# A nanobody against UPF0102 protein G01um101424_129

Target, the bacterial UPF0102 protein G01um101424_129: MPKVFTSEKQKIGEIGENIAVKFLVKQGFSILDRNYTKKWGEIDIIAEKDNKLYFIEVKSVSRLNLDDVSQETLDQYNPEDNMHPWKLKRLSRTIQTYLLSRNVPEEKEWQFDLLIVFLSLKDKNAKIKVVKDIIL

Starting nanobody, numbered sequentially along its chain: QVQLQESGGGLVQSGGSLRLSCAASRNISSFYQMGWYRQAPGNQRELVASIFRYDVIFYVDSVKGRFTISRDIAENTVYLQMNSLNPEDTAVYYCKGKLKENGKRYSYWGKGTQVTVSS

Folding the sequences together gives this model.
């Protein structure tokens, strides 16, 4: 869907998502789908590793540089503060739609992860925090 | 150990209604997913309906509009209201619950309750 936002915000989101995909591929994931969209919700990345499905939300956070993004800063960041219950409900619904529509076996393991991409356009670098296995 | 106990099955005429209950030995809020499955003679066990956190609900097409899954945290029970029953709904109905404990995911099944729909 076209976005009405500024081109810089859209660019940051696109860059962050591409960085997340490269990170996942480097970690041995196969990318099955991107931007899986239904009327009620969207999943940014659907991936598989070791016969397990991963539903992944990507959040991009732009900084002038990453010198201020220390390990203490990453540890203090609480991404759940930005994931309201209505978003979690829509994500859960979209995940279940995918599983049913693709006839994914009941015994197939899956999880939902949040990848936070801290990026600097100036320094052309990124740091990633992975919040694993968020129960929806 | 976690135990799930189904009740409310029985014999009913076509077009009738039944309400199944699934009582849990552990606080039902600790399950991230609960659901109803059924198995007719000679068939594999199949999903009927699922309920997730935040009351996200899914039904298979054959029961959509006729069956309603719900839960009551205070009664520690998951329900399946079955309306407009027909003979093809005849099966043993099983409750299933999924929870995560110490980083591991577990699934538990009830023993089942028979539902028979006569023409």
């Amino acid at each position: 869907m076209p976005k009405v936002f500024t081109s810089e915000k859209q660019k940051i989101g696109e860059i962050g998502e591409n960085i997340a995909v490269k990170f996942l591929v480097k970690q041995g994931f196969s990318i099955l789908d991107r931007n899986y969209t239904k009327k009620w919700g969207e999943i940014d990345i659907i991936a598989e590793k070791d016969n397990k499905l991963y539903f992944i939300e990507v959040k991009s956070v732009s900084r002038l540089n990453l010198d201020d993004v220390s390990q203490e800063t990453l540890d203090q960041y609480n991404p759940e503060d930005n994931m309201h219950p209505w978003k979690l409900k829509r994500l859960s619904r979209t995940i279940q739609t995918y599983l049913l529509s693709r006839n994914v076996p009941e015994e197939k393991e899956w999880q939902f992860d949040l990848l936070i991409v801290f990026l600097s356009l100036k320094d052309k670098n990124a740091k990633i925090k992975v919040v694993k296995d968020i129960i929806l | 150990q976690v135990q799930l106990q189904e009740s409310g099955g029985g014999l009913v005429q076509s077009g009738g209604s039944l309400r199944l209950s699934c009582a849990a030995s552990r606080n039902i809020s600790s399950f991230y997913q609960m659901g109803w499955y059924r198995q007719a003679p000679g068939n594999q066990r199949e999903l009927v309906a699922s309920i997730f956190r935040y009351d996200v609900i899914f039904y298979v097409d054959s029961v959509k509009g006729r069956f309603t899954i719900s839960r009551d945290i205070a009664e520690n029970t998951v329900y399946l209201q079955m309306n407009s029953l027909n003979p093809e709904d005849t099966a043993v109905y099983y409750c299933k619950g999924k929870l995560k404990e110490n980083g591991k995911r577990y699934s538990y099944w009830g023993k089942g309750t028979q539902v028979t729909v006569s023409s």

All the structures here were predicted by computer, and each outcome was computed from the modelled interface rather than measured.

## CDR3, CDR1 and the target's acidic loops

The first design, K100->Y in CDR3, ranked about level with the starting nanobody. The lysine had formed a salt bridge with target D133 and lain against target I135. Tyrosine cannot supply that charge, but the variant could not be docked with confidence, so the unchanged rank had no clear structural explanation. The starting sequence remained the incumbent, the best design so far.

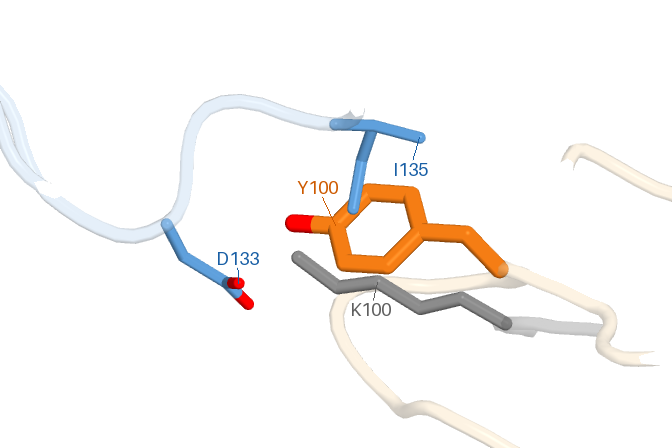
K100->Y beside target D133 and I135, with the old side chain in gray, the new one in orange and target residues in blue. Here and below, any dashes link polar atoms that lie close in one sampled model; the discussion ignores those that don't recur across predictions.

Q33->Y in CDR1 was predicted to be beneficial and became the incumbent. Glutamine and tyrosine alike only grazed target E106, so the contacts did not account for the gain.

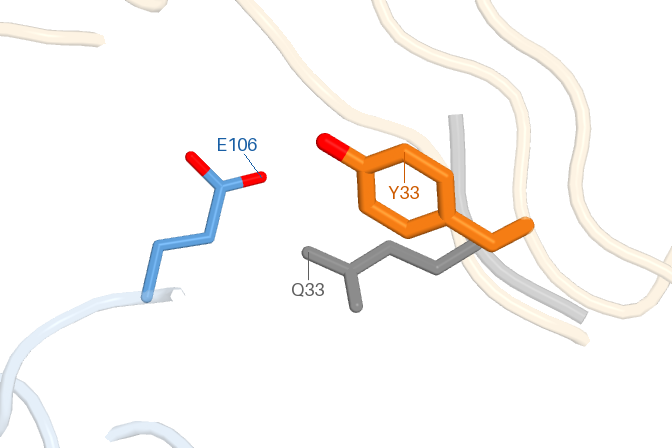
Q33->Y near target E106.

L99->I in CDR3 made no appreciable difference to the prediction and was set aside. Neither of these similar hydrophobic side chains made lasting contact with the target.

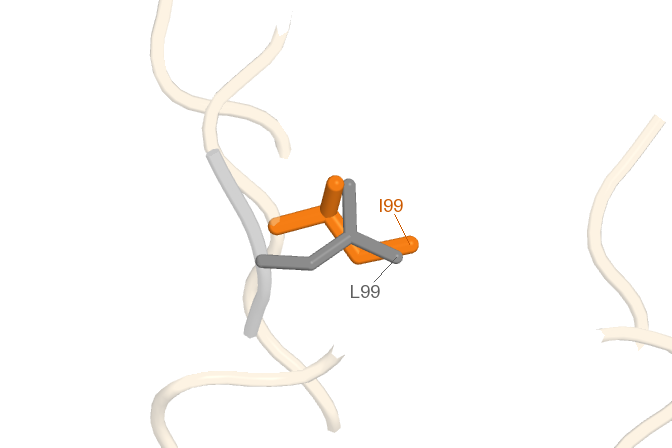
L99->I, with no target residue near enough to be drawn.

## CDR2 between the helical face and the C-terminus

With F58->T in CDR2, the modelled interaction became much stronger. The phenylalanine had rested on Q96 and L100 of the target's helical face, whereas threonine reached only Q96. A small polar residue may have suited this spot better than a bulky ring, perhaps by letting the neighboring loop settle more comfortably. T58 joined Y33 in the incumbent.

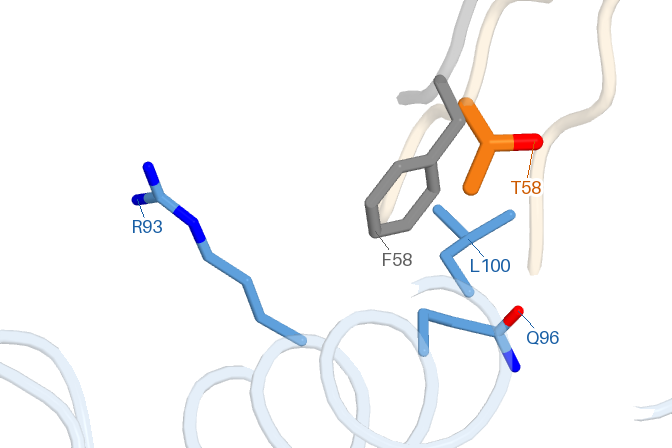
F58->T facing target R93, Q96 and L100.

R53->W, also in CDR2, ranked far lower. The arginine had packed against target I135 and hydrogen-bonded to its backbone, while its own backbone bonded to that of the terminal L136. No reliable pose emerged with tryptophan. A rigid, bulky ring was probably a poor substitute for a flexible hydrogen-bond donor at the end of the target chain, and R53 stayed.

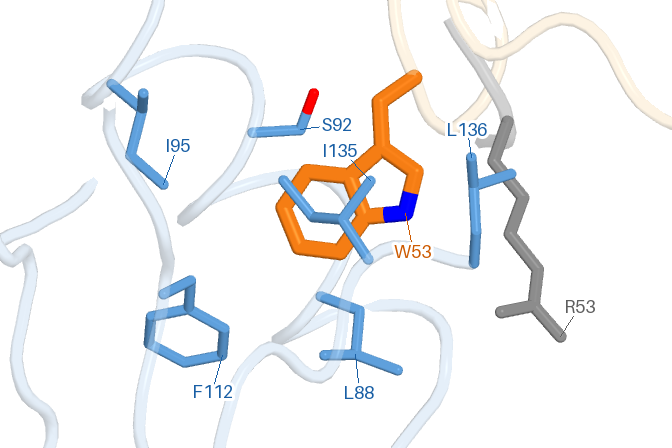
R53->W among target L88, S92, I95, F112, I135 and L136.

Y32->F + Y54->L, spanning CDR1 and CDR2, came out far behind in the prediction. F32 still lay on target I135, as the tyrosine had. Y54 had covered target P85, L88, K89 and L136, but leucine kept only L88 and K89. Binder R53 also lost its backbone bond to L136, although binder F52 and R105 gained contacts with target W110. The reduced coverage at position 54 was a plausible cause, but neither swap was tested alone. Both were discarded.

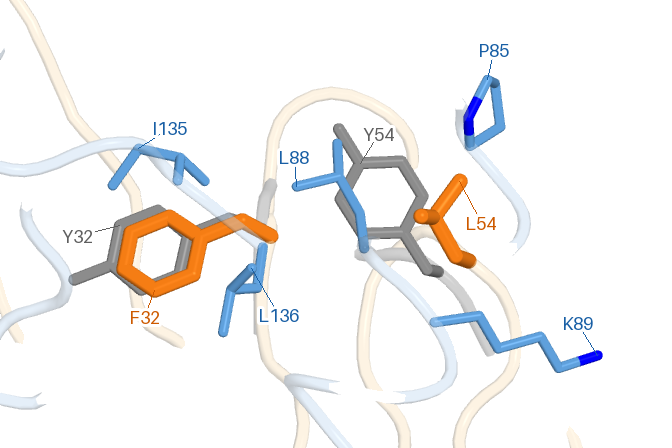
Y32->F + Y54->L with target P85, L88, K89, I135 and L136.

## CDR3 at target D133

K100->Y was tried again, now alongside Y33 and T58, and ranked far worse than the incumbent. In this background the lysine had a hydrogen bond to the backbone of target D133, in addition to its salt bridge and its packing on I135. Tyrosine again left the pose uncertain. The lysine, which was retained, may have mattered more once it was better anchored: the same swap can fare differently as the rest of a binder changes.

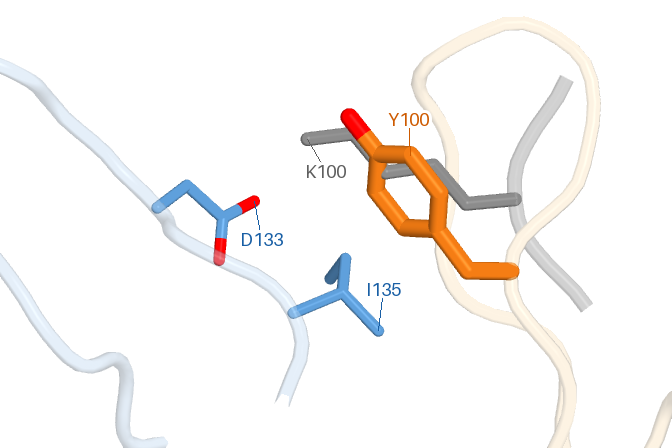
K100->Y in the later background, beside target D133 and I135.

## Position 52 and its neighbors

F52->W in CDR2 was predicted to be neutral. The larger ring kept the contact with target Q96 and reached W110 as well, but binder R53 lost its hydrogen bond to the backbone of target I135. Gain and loss may have cancelled, and the incumbent stood.

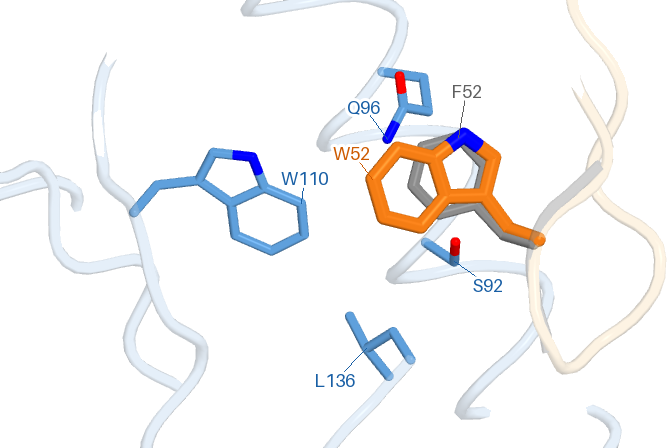
F52->W among target S92, Q96, W110 and L136.

F52->R + L99->I ranked higher, and both swaps were carried forward. Where phenylalanine had touched only target Q96, arginine lay against Q96, W110 and L136 and hydrogen-bonded to the L136 backbone. Its long chain offers a packing surface, and its charged tip suits backbone oxygens. Some contacts disappeared: binder R53's backbone bond and Y54's packing with L136, and T58's contact with Q96. I99 still had no stable contact and had been neutral alone in an earlier background, so R52 was the likelier source of the gain.

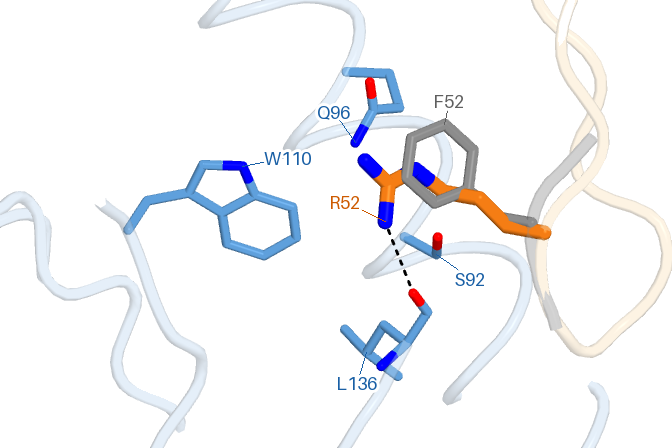
F52->R among target S92, Q96, W110 and L136.

R52->W + R105->F was predicted to be strongly deleterious and was dropped. It removed the arginine bonded to target L136 together with the CDR3 arginine paired with target D133, and the model found no convincing placement for the variant. Losing two charged anchors at once was a reasonable explanation, though their shares could not be separated.

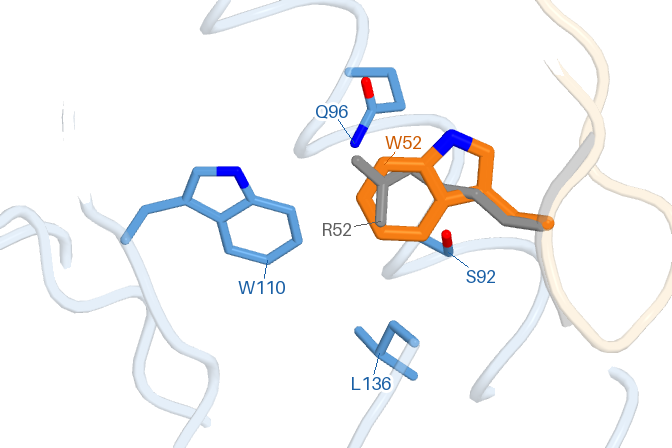
R52->W, laid onto the earlier design's pose, with target S92, Q96, W110 and L136.

## The CDR2 turn and the CDR3 flank

V56->S in CDR2 made the modelled interaction much weaker. Valine had nestled against K89, S92 and R93 on the target helix, while serine offered only a hydrogen bond to S92. The losses spread further: binder R52 left Q96, R53 lost its bond to the I135 backbone, and K96 lost its salt bridge with target E106. The valine, which was kept, apparently helped seat the whole binder by packing against the nonpolar stems of the target's lysine and arginine.

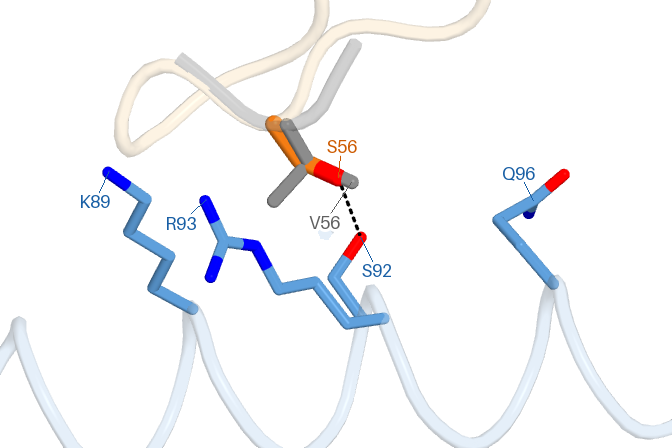
V56->S facing target K89, S92, R93 and Q96.

D55->Y + R105->S ranked lower and was not adopted. CDR2 position 55 merely brushed target K89 with either side chain. S105 gave up the salt bridge to target D133 and found no lasting partner, while binder T58 gained a contact with target L100. The lost link to D133 was the more evident cost, although an effect of Y55 could not be excluded.

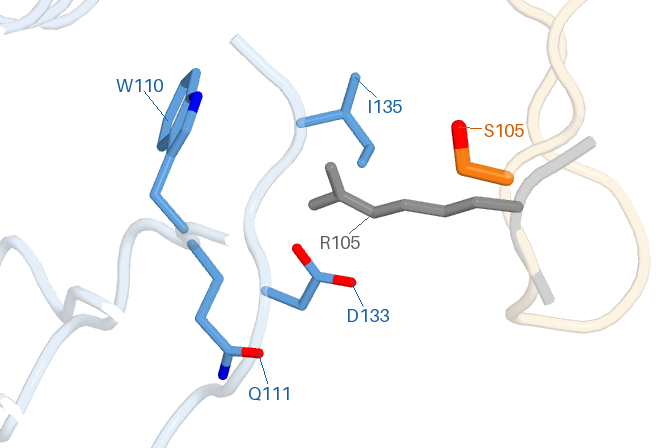
R105->S near target W110, Q111, D133 and I135.

Y54->S + V56->S fell far behind the incumbent in the prediction. The two original residues had together covered target P85, L88, K89, S92 and R93, and with two serines no trustworthy pose was found. Small polar groups presumably could not replace that packing. Since V56->S was already very costly alone, the design said little about S54 itself.

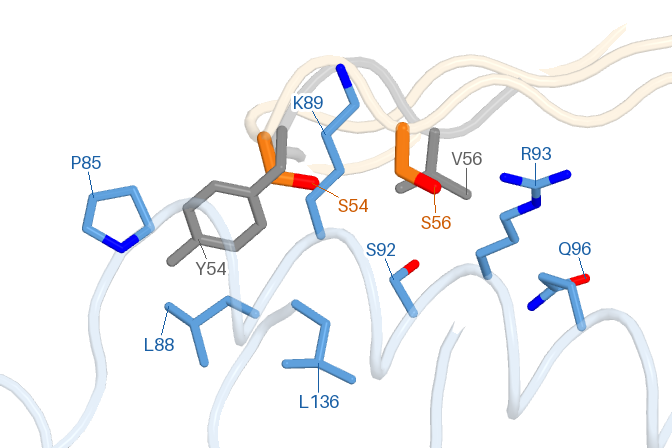
Y54->S + V56->S with target P85, L88, K89, S92, R93, Q96 and L136.

Y54->F + V56->S also ranked much worse, leaving the incumbent in place. F54 kept target L88 and K89 and traded P85 for L136, while S56 scarcely reached S92. Binder R53 gained packing on L136, but R52 lost its hold on both Q96 and L136. Keeping a ring at 54 did not rescue the serine at 56, which could by itself have explained the drop.

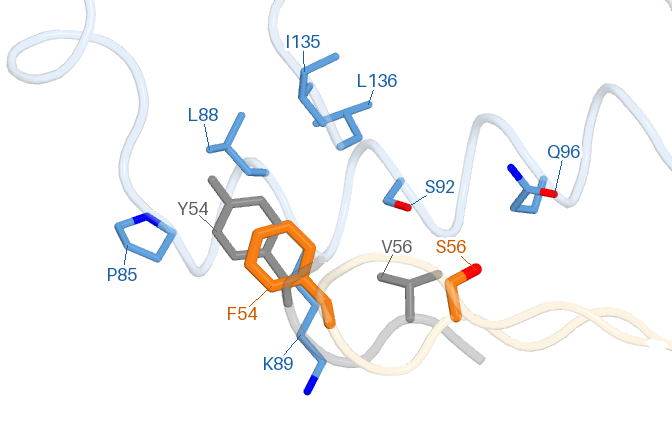
Y54->F + V56->S with target P85, L88, K89, S92, Q96, I135 and L136.

R105->Y in CDR3 left the ranking essentially unchanged and was not kept. Tyrosine replaced the salt bridge to target D133 with a hydrogen bond and added packing on I135, while binder K100 lost its bond to the D133 backbone. A charge was thus apparently dispensable at 105 when the side chain could still reach D133 and pack nearby.

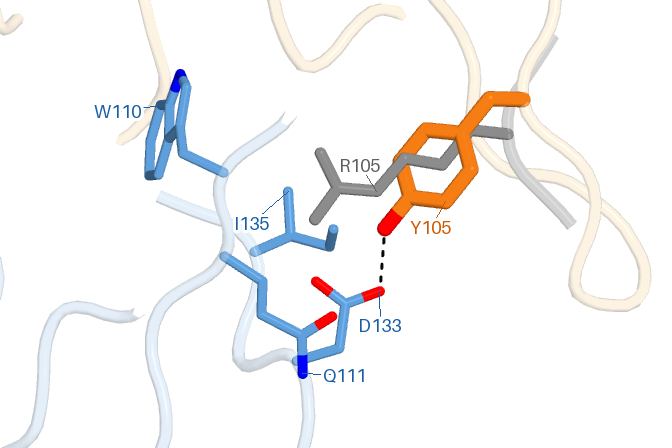
R105->Y near target W110, Q111, D133 and I135.

## The assembled interface

The best design carried Q33->Y + F52->R + F58->T + L99->I. It ranked far above the starting nanobody, and its interface was predicted with moderate confidence.

Final sequence: QVQLQESGGGLVQSGGSLRLSCAASRNISSFYYMGWYRQAPGNQRELVASIRRYDVITYVDSVKGRFTISRDIAENTVYLQMNSLNPEDTAVYYCKGKIKENGKRYSYWGKGTQVTVSS

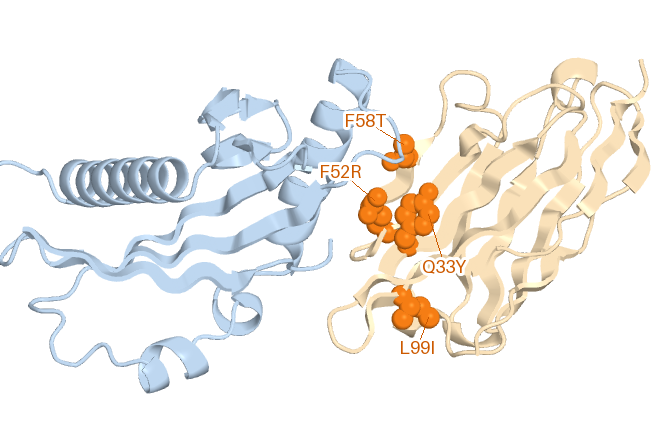
The final complex, with the target in pale blue, the binder in pale orange and the side chains that differ from the start as orange spheres.

On the target's helical face, the predictions favored nonpolar packing from binder V56 and an aromatic Y54, although position 54 was never varied alone. At binder position 58 they preferred a small threonine to phenylalanine.

Around the target's C-terminus they favored long, positively charged hydrogen-bond donors. Binder R52 engaged L136, R53 held the I135 backbone and paired with target E80, and K100 gripped D133. Position 105 accepted either arginine or tyrosine as a second partner for D133. Binder Y32 lay on I135, while Y37 and K96, neither of them varied, held target E106. Tyrosine was preferred at 33 for reasons the contacts left open, and 99 tolerated either leucine or isoleucine.

The predictions argued against serine at 56, tryptophan at 53, tyrosine at 100 in the improved binder, and replacing the arginines at 52 and 105 together with nonpolar rings.